Designing an antibody Fv against bacterial general stress protein 39

Our starting design was an antibody Fv whose VH loops lay across a helix of bacterial general stress protein 39 and the loop that follows it. All structures and binding effects here came from computer prediction, not from laboratory tests.

The target sequence: MSLSALNEFNLDFFSLKGKNAIVTGGNSGLGQAFAVALAKAGANLFIPSFIMDKGETRELIEQQGVQVEFLQIDITEKGAPAKVIAQCVERFGSVDIFS

The starting Fv, numbered sequentially along each chain: VH: QVQLQESGPGLVAPSQSLSITCTVSGFSLTYAIINWVRQPPGKGLEWLGMILLPEIKEYNSALKSRLSISKDNSKSQVFLKMNSLHTDDTARYYCARNIYRALAYWGQGTTLTVSS VL: DIVLTQSPASLSASVGETVTITCRASGNINNQLAWYQQKQGKSPQLLVYYASKLADGVPSRFSGSGSGTQYSLKINSLQPDDFGSYYCQHHHQYPVTFGGGTKLEIK

Structure prediction before any mutation:
Amino acid sequence: MSLSALNEFNLDFFSLKGKNAIVTGGNSGLGQAFAVALAKAGANLFIPSFIMDKGETRELIEQQGVQVEFLQIDITEKGAPAKVIAQCVERFGSVDIFS
Amino acid sequence: QVQLQESGPGLVAPSQSLSITCTVSGFSLTYAIINWVRQPPGKGLEWLGMILLPEIKEYNSALKSRLSISKDNSKSQVFLKMNSLHTDDTARYYCARNIYRALAYWGQGTTLTVSS
Amino acid sequence: DIVLTQSPASLSASVGETVTITCRASGNINNQLAWYQQKQGKSPQLLVYYASKLADGVPSRFSGSGSGTQYSLKINSLQPDDFGSYYCQHHHQYPVTFGGGTKLEIK
């Protein structure tokens, strides 16, 4: 295995640039850590959460050069999963990652 | 490269039904929103409706009873069906992809003439 | 349904001038407003989304502004290629609607 092949395996191989991720509850706790990790990999984030973000998660994600949008929603309500998908697609054009 | 292309019958008699196909390429249709818009000769744009999923569709309020939108993801095609055509339905019909809560990519459109 | 009222309906201006087109919504659309350019015989093309963000490839002489119910598209230093029709559209709620259009003619 050449050094060149190893370098191509690193960050570009794991890149999520141009991908759009839904991270439920991604504005606090383990969800936030996961959302920021996806942002560091280049993904845009759509974050449905029961509690609206107070600015911290937005700042952490936008610092990575990607876009983020939040939706205050109770995911357990009837129709909520479909609404989350629709809002993400309306904002970003697709959904590539669900969490 | 994102592309959309409409195809339809061109000329249809009043009271008949219209079926127009939007064929897309350069993206997956599965989780994409496709809108239909029409433009009568010399007039403005009129939104007709949208589809994301079979259970997620919206229609122009005034035309809702005559419109049906469906898709076939495996064929990368979206279908507009309109019943009970009038001469006022003469227009250029466009399909367009929604991104950024806006119609970011448009087809070139296809002209429908409704005449005896 | 939210109604968008564009003004003026038509506008004549010279190359190099700056023009402004307005779009008034019948209710708050929370910056969910897009602007489109349609040149004669062509499909509409997205210029601005979210009231003020330029679509890819749109020259910086175009700019959008506004909030609430009042929005504007400004074109600095008009070029011959800028004549045609301009439409606003909201995406605040369904049904989405277009403004009536503004025809821009080069004097």

VH Y31, I33, L52 and I56 covered a largely hydrophobic patch formed by target A82, I85, A86, V89 and F98. CDR-H3 met the end of the helix at target E90, R91 and G93, while VL added hydrogen bonds to E90 and R91. Each trial altered the best design so far, which we will call the parent.

Trial 1 made VH N98T and R101I, both in CDR-H3: a far worse binder, by prediction. N98 had only grazed the target, but R101 had formed a salt bridge with target E69 and a hydrogen bond to Q87. Isoleucine can offer neither, a plausible reason why no reliable pose emerged, although the pair left the blame unassigned.

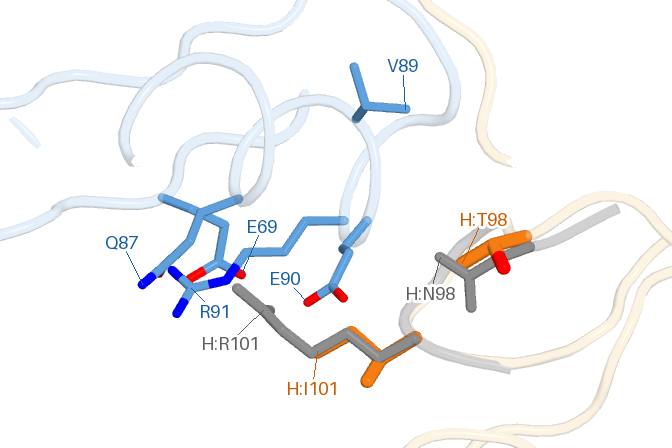
VH R101I and N98T by target E69, Q87 and E90, with old side chains gray, new ones orange and target residues blue. Only one of the repeated predictions is pictured each time, with dashes for its possible hydrogen bonds; the text goes by what most predictions agree on, which may be fewer bonds.

With VH R101Y and VL H91S in trial 2, the complex was expected to be far less stable. Tyrosine lacks the charge that VH R101 presented to target E69, and serine may be too short to replace the hydrogen bond from VL H91, in CDR-L3, to target E90. The variant had no trustworthy placement.

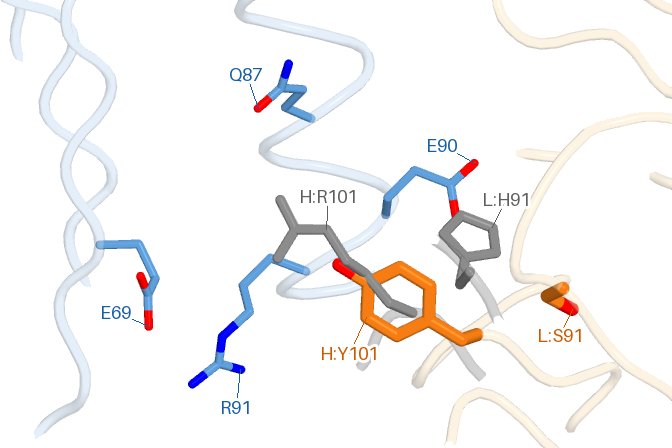
VH R101Y and VL H91S near target E69, Q87, E90 and R91.

Swapped into the parent in trial 3, VH Y100N and VL V96R boosted predicted binding. In CDR-H3, asparagine kept the tyrosine's backbone hydrogen bonds with target E90 and R91 and added another bond to R91. In CDR-L3, where valine had made no steady contact, arginine formed a salt bridge with E90. Nearby, VH N98 gained a hydrogen bond to E90, while VH L52 and I99 lost some packing. Either mutation might have supplied the benefit, and both were carried forward.

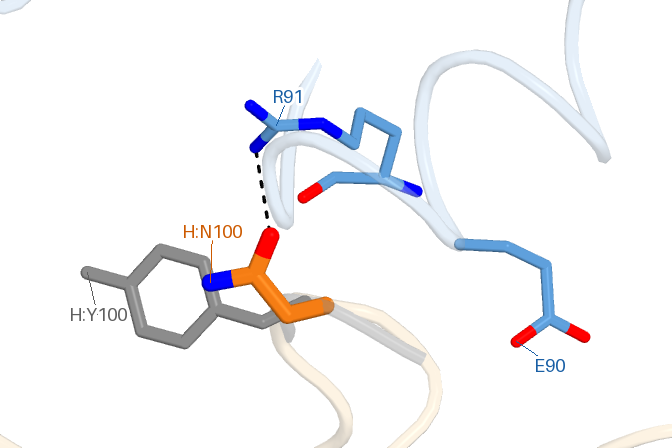
VH Y100N beside target E90 and R91.

As for VH Y31T and I33K in trial 4, the Fv ended up binding far worse in the model. These CDR-H1 positions had rested on target I85, V95 and F98, and on V89 and E90, respectively. No convincing pose remained, perhaps because threonine covers less surface and lysine brings charge beside a hydrophobic valine.

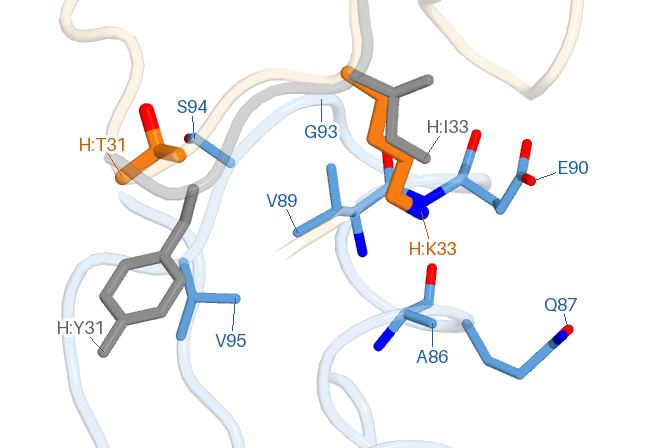
VH Y31T and I33K, overlaid on the parent's pose, near target V89, E90 and V95.

In trial 5, the model said VH A32S weakened the interface. This CDR-H1 alanine had only brushed target V89 and G93, whereas serine donated a hydrogen bond to the G93 backbone. A new bond need not be a net gain: it may not have repaid the cost of taking a hydroxyl out of water.

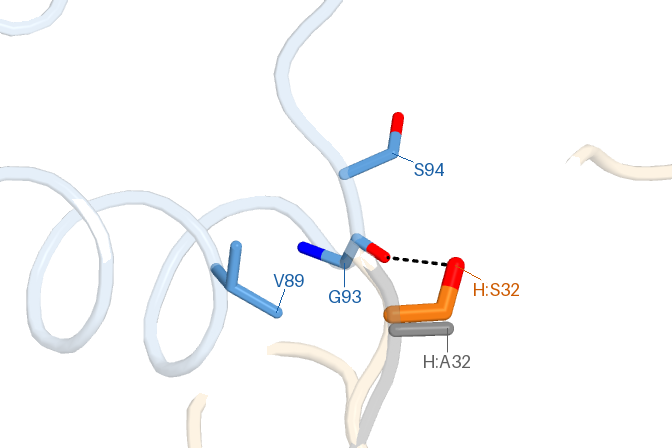
VH A32S near target V89, G93 and S94.

Trial 6 brought VH R97S and R101G: far weaker predicted binding. R97 had hydrogen-bonded to the backbone of target G93, and R101 had reached E69 and Q87. Removing both long side chains presumably left CDR-H3 poorly anchored, and the Fv could not be placed reliably.

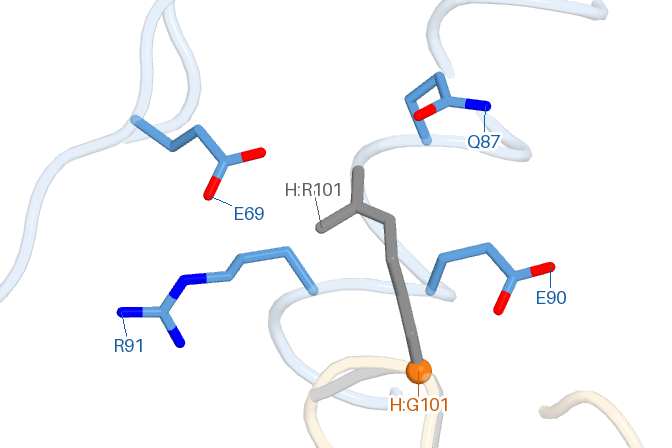
VH R101G, overlaid on the parent's pose, near target E69, Q87, E90 and R91.

Once the Fv acquired VH N100A and VL Y94M in trial 7, the computed complex was far less stable. N100 had bonded to target E90 and R91, and Y94, in CDR-L3, to E90. Alanine keeps its backbone groups, but neither replacement has a good hydrogen-bonding side chain, which may explain the lack of a settled pose.

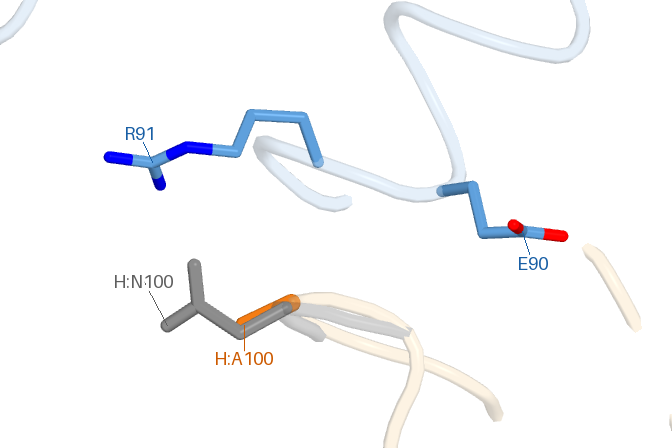
VH N100A beside target E90 and R91.

Introduced in trial 8, VH L53N and VL H92K improved predicted binding. Neither position, in CDR-H2 and CDR-L3 respectively, touched the target steadily before or after, and VH R101 now lay close to the like-charged target R91. The contacts did not explain the gain, but this variant became the parent.

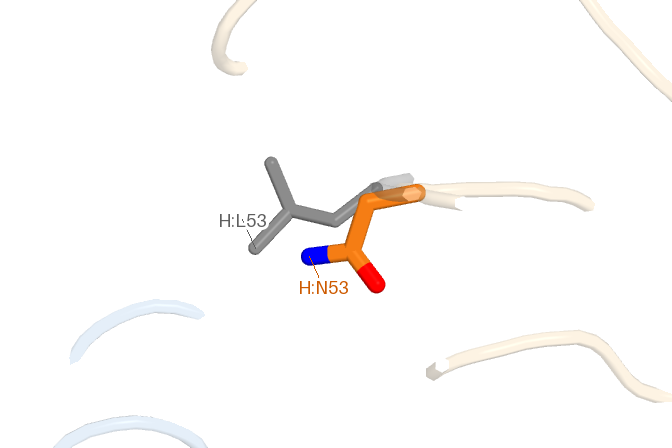
VH L53N, with no target residue close enough to be drawn.

For VH Y31K and I56L in trial 9, modelled binding turned out far worse, with no dependable pose. Y31 had lain against target I85, S94, V95 and F98, while I56, in CDR-H2, by now only skimmed A82 and A86. Trading a broad ring for a charged chain seemed the likelier cause, though it was not tested alone.

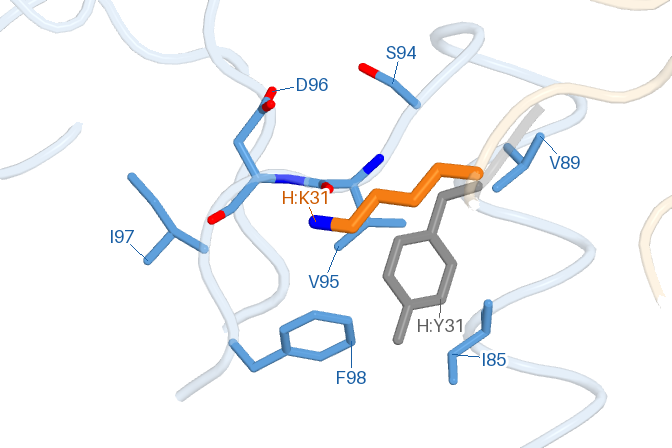
VH Y31K, overlaid on the parent's pose, near target I85, V95 and F98.

In trial 10, the prediction was that VH I33Y and VL R96F greatly weakened the interface. Tyrosine may have been too bulky where I33 had fitted against target V89 and E90, and phenylalanine could not keep the salt bridge from R96 to E90. The Fv's position became uncertain.

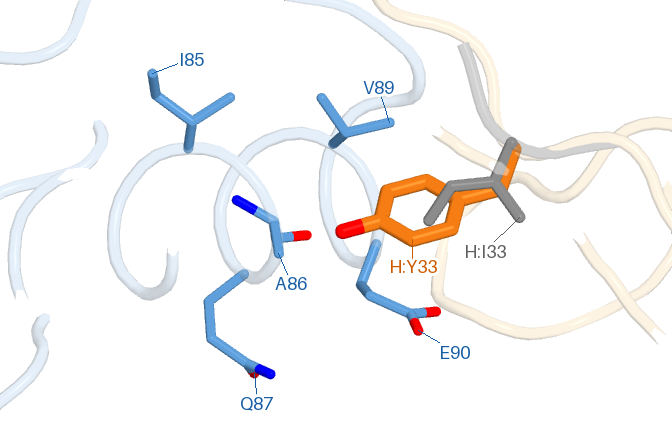
VH I33Y, overlaid on the parent's pose, near target A86, V89 and E90.

Trial 11 combined VH L52M and R97S: a much poorer binder, as computed, with no credible pose. L52, in CDR-H2, had sat against target A86 and V89. Methionine is hydrophobic too, though more flexible, so suspicion fell more on losing the bond from R97 to the target G93 backbone.

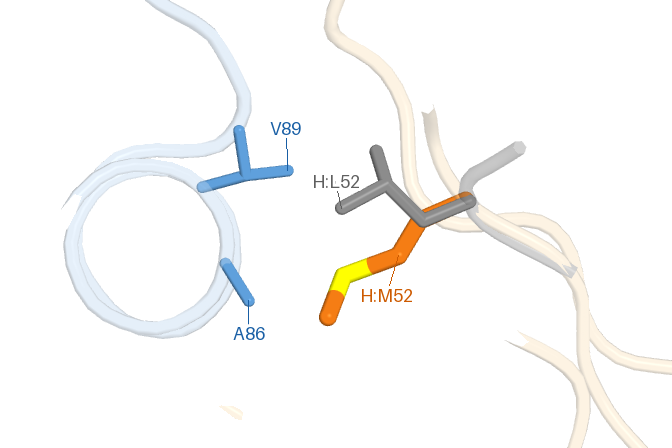
VH L52M, overlaid on the parent's pose, near target A86 and V89.

Given VH L52Y and VL R96T in trial 12, the complex was predicted to be much less stable. A ring might crowd target A86 and V89, where leucine had fitted, and threonine has no charge to pair with E90. Again, no reliable arrangement was found.

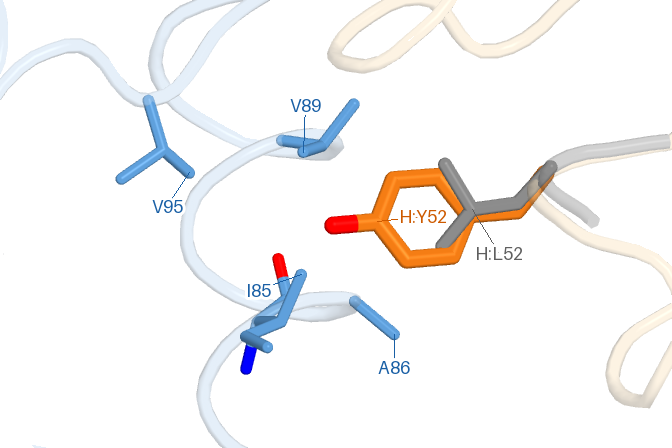
VH L52Y, overlaid on the parent's pose, near target I85, A86, V89 and V95.

Placed in the parent in trial 13, VH I33P and N100H severely impaired modelled binding and left the pose unresolved. Proline could distort the backbone that held I33 against target V89 and E90, and histidine might not reproduce the hydrogen bond from asparagine to target R91.

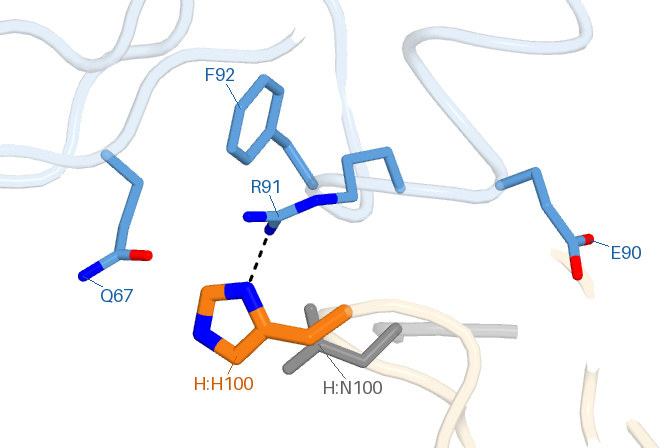
VH N100H near target Q67, E90, R91 and F92.

As for VH R101P and VL Y94R in trial 14, the Fv was expected to bind far worse. Proline lacks both the charge that engaged target E69 and a backbone NH, which may have served the bond with E90. Arginine could in principle pair with E90, but it replaced a tyrosine that both bonded to and lay against that residue. No firm pose resulted.

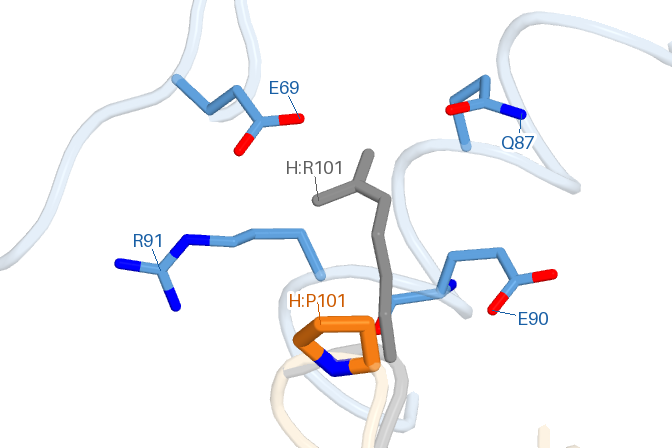
VH R101P, overlaid on the parent's pose, near target E69, Q87, E90 and R91.

In trial 15, the model said VH A32M and I99Y greatly weakened the interface. Both original residues had only light contact. Methionine now pressed on target G93 and S94, while tyrosine, in CDR-H3, met F92 and hydrogen-bonded to Q67. These added contacts did not account for the loss, though the extra bulk may have strained the fit.

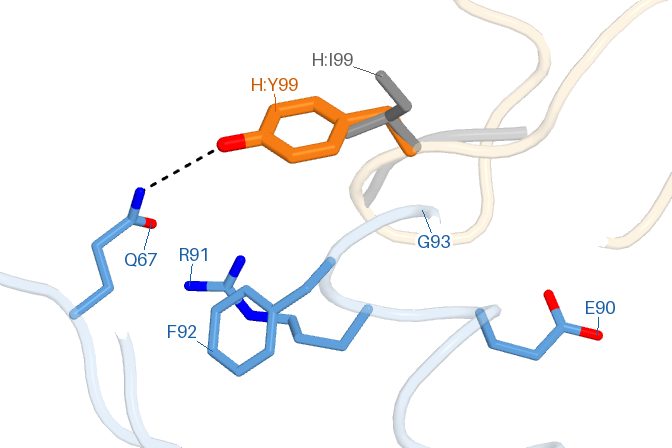
VH I99Y near target Q67, R91, F92 and G93.

Trial 16 tested VH N98T alone: a better binder, by prediction. Threonine exchanged the asparagine's hydrogen bond to target E90 for packing against that residue, and VH I56 regained its contact with target A82. The compact, branched side chain perhaps fitted more snugly, and it was kept. This pointed to R101I as the problem in trial 1, although the parent had since changed.

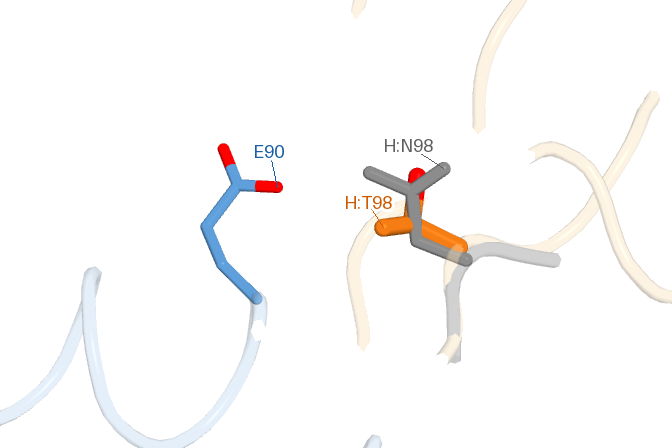
VH N98T beside target E90.

With VH A32F and R101N in trial 17, the modelled complex was far less stable and had no clear pose. Phenylalanine put a large ring where alanine had just touched target V89 and G93. Asparagine is neutral and probably too short to reach target E69 and Q87 as arginine had.

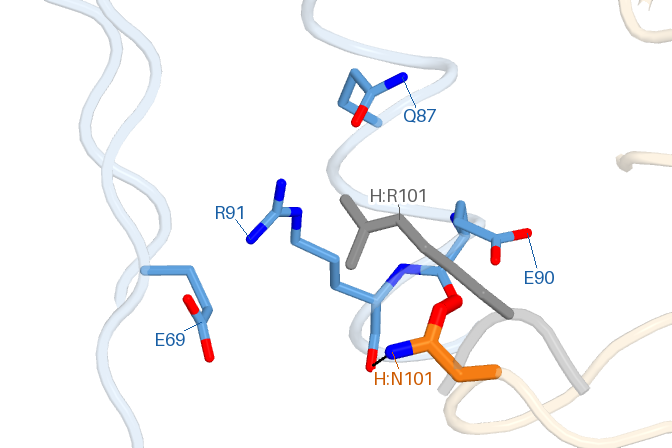
VH R101N near target E69, Q87, E90 and R91.

On its own in trial 18, VH R101Q impaired predicted binding. Glutamine retained the backbone hydrogen bond with target E90 but lost the E69 salt bridge, the Q87 bond and the packing on E90. It also removed the like charge near target R91, which apparently did not compensate.

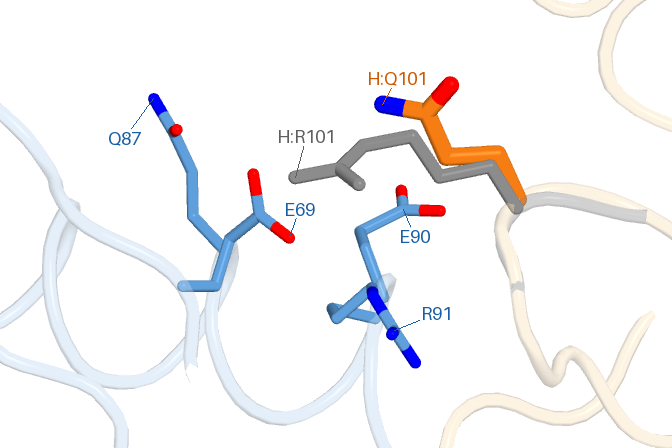
VH R101Q near target E69, Q87, E90 and R91.

The best design overall came from trial 16 and carried VH L53N, N98T and Y100N with VL H92K and V96R. It was predicted to bind far better than the start, with a confidently modelled interface.

Its sequence: VH: QVQLQESGPGLVAPSQSLSITCTVSGFSLTYAIINWVRQPPGKGLEWLGMILNPEIKEYNSALKSRLSISKDNSKSQVFLKMNSLHTDDTARYYCARTINRALAYWGQGTTLTVSS VL: DIVLTQSPASLSASVGETVTITCRASGNINNQLAWYQQKQGKSPQLLVYYASKLADGVPSRFSGSGSGTQYSLKINSLQPDDFGSYYCQHHKQYPRTFGGGTKLEIK

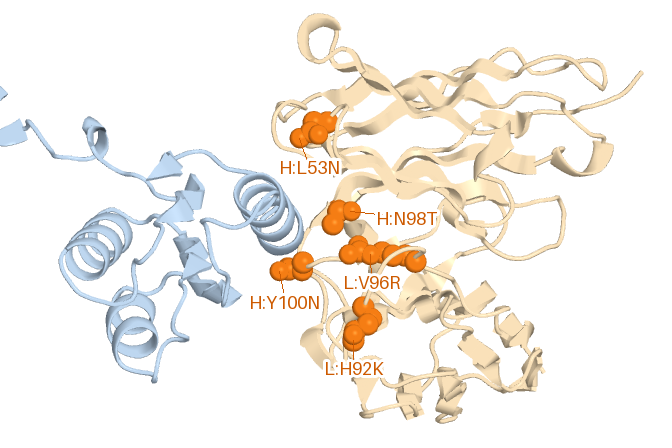
The final complex, with the target pale blue, the Fv pale orange and side chains that differ from the start as orange spheres.

So what did this target want? The predictions favored surrounding target E90 with a positive charge at VL R96, a hydrogen-bonding ring at VL Y94 and a compact neighbor at VH T98. They favored VH N100 for bonding with target E90 and R91, and long, charged arginines at VH 97 and 101 to reach the G93 backbone and E69. Over the hydrophobic patch, they favored an aromatic VH Y31 and aliphatic VH I33, L52 and I56.

The predictions argued against replacing VH R101, enlarging VH A32 or making it polar, and putting charge or extra bulk on the hydrophobic patch. Many of these preferences rested on paired mutations, so the firmest were those tested singly: alanine over serine at VH 32, threonine over asparagine at VH 98, and arginine over glutamine at VH 101.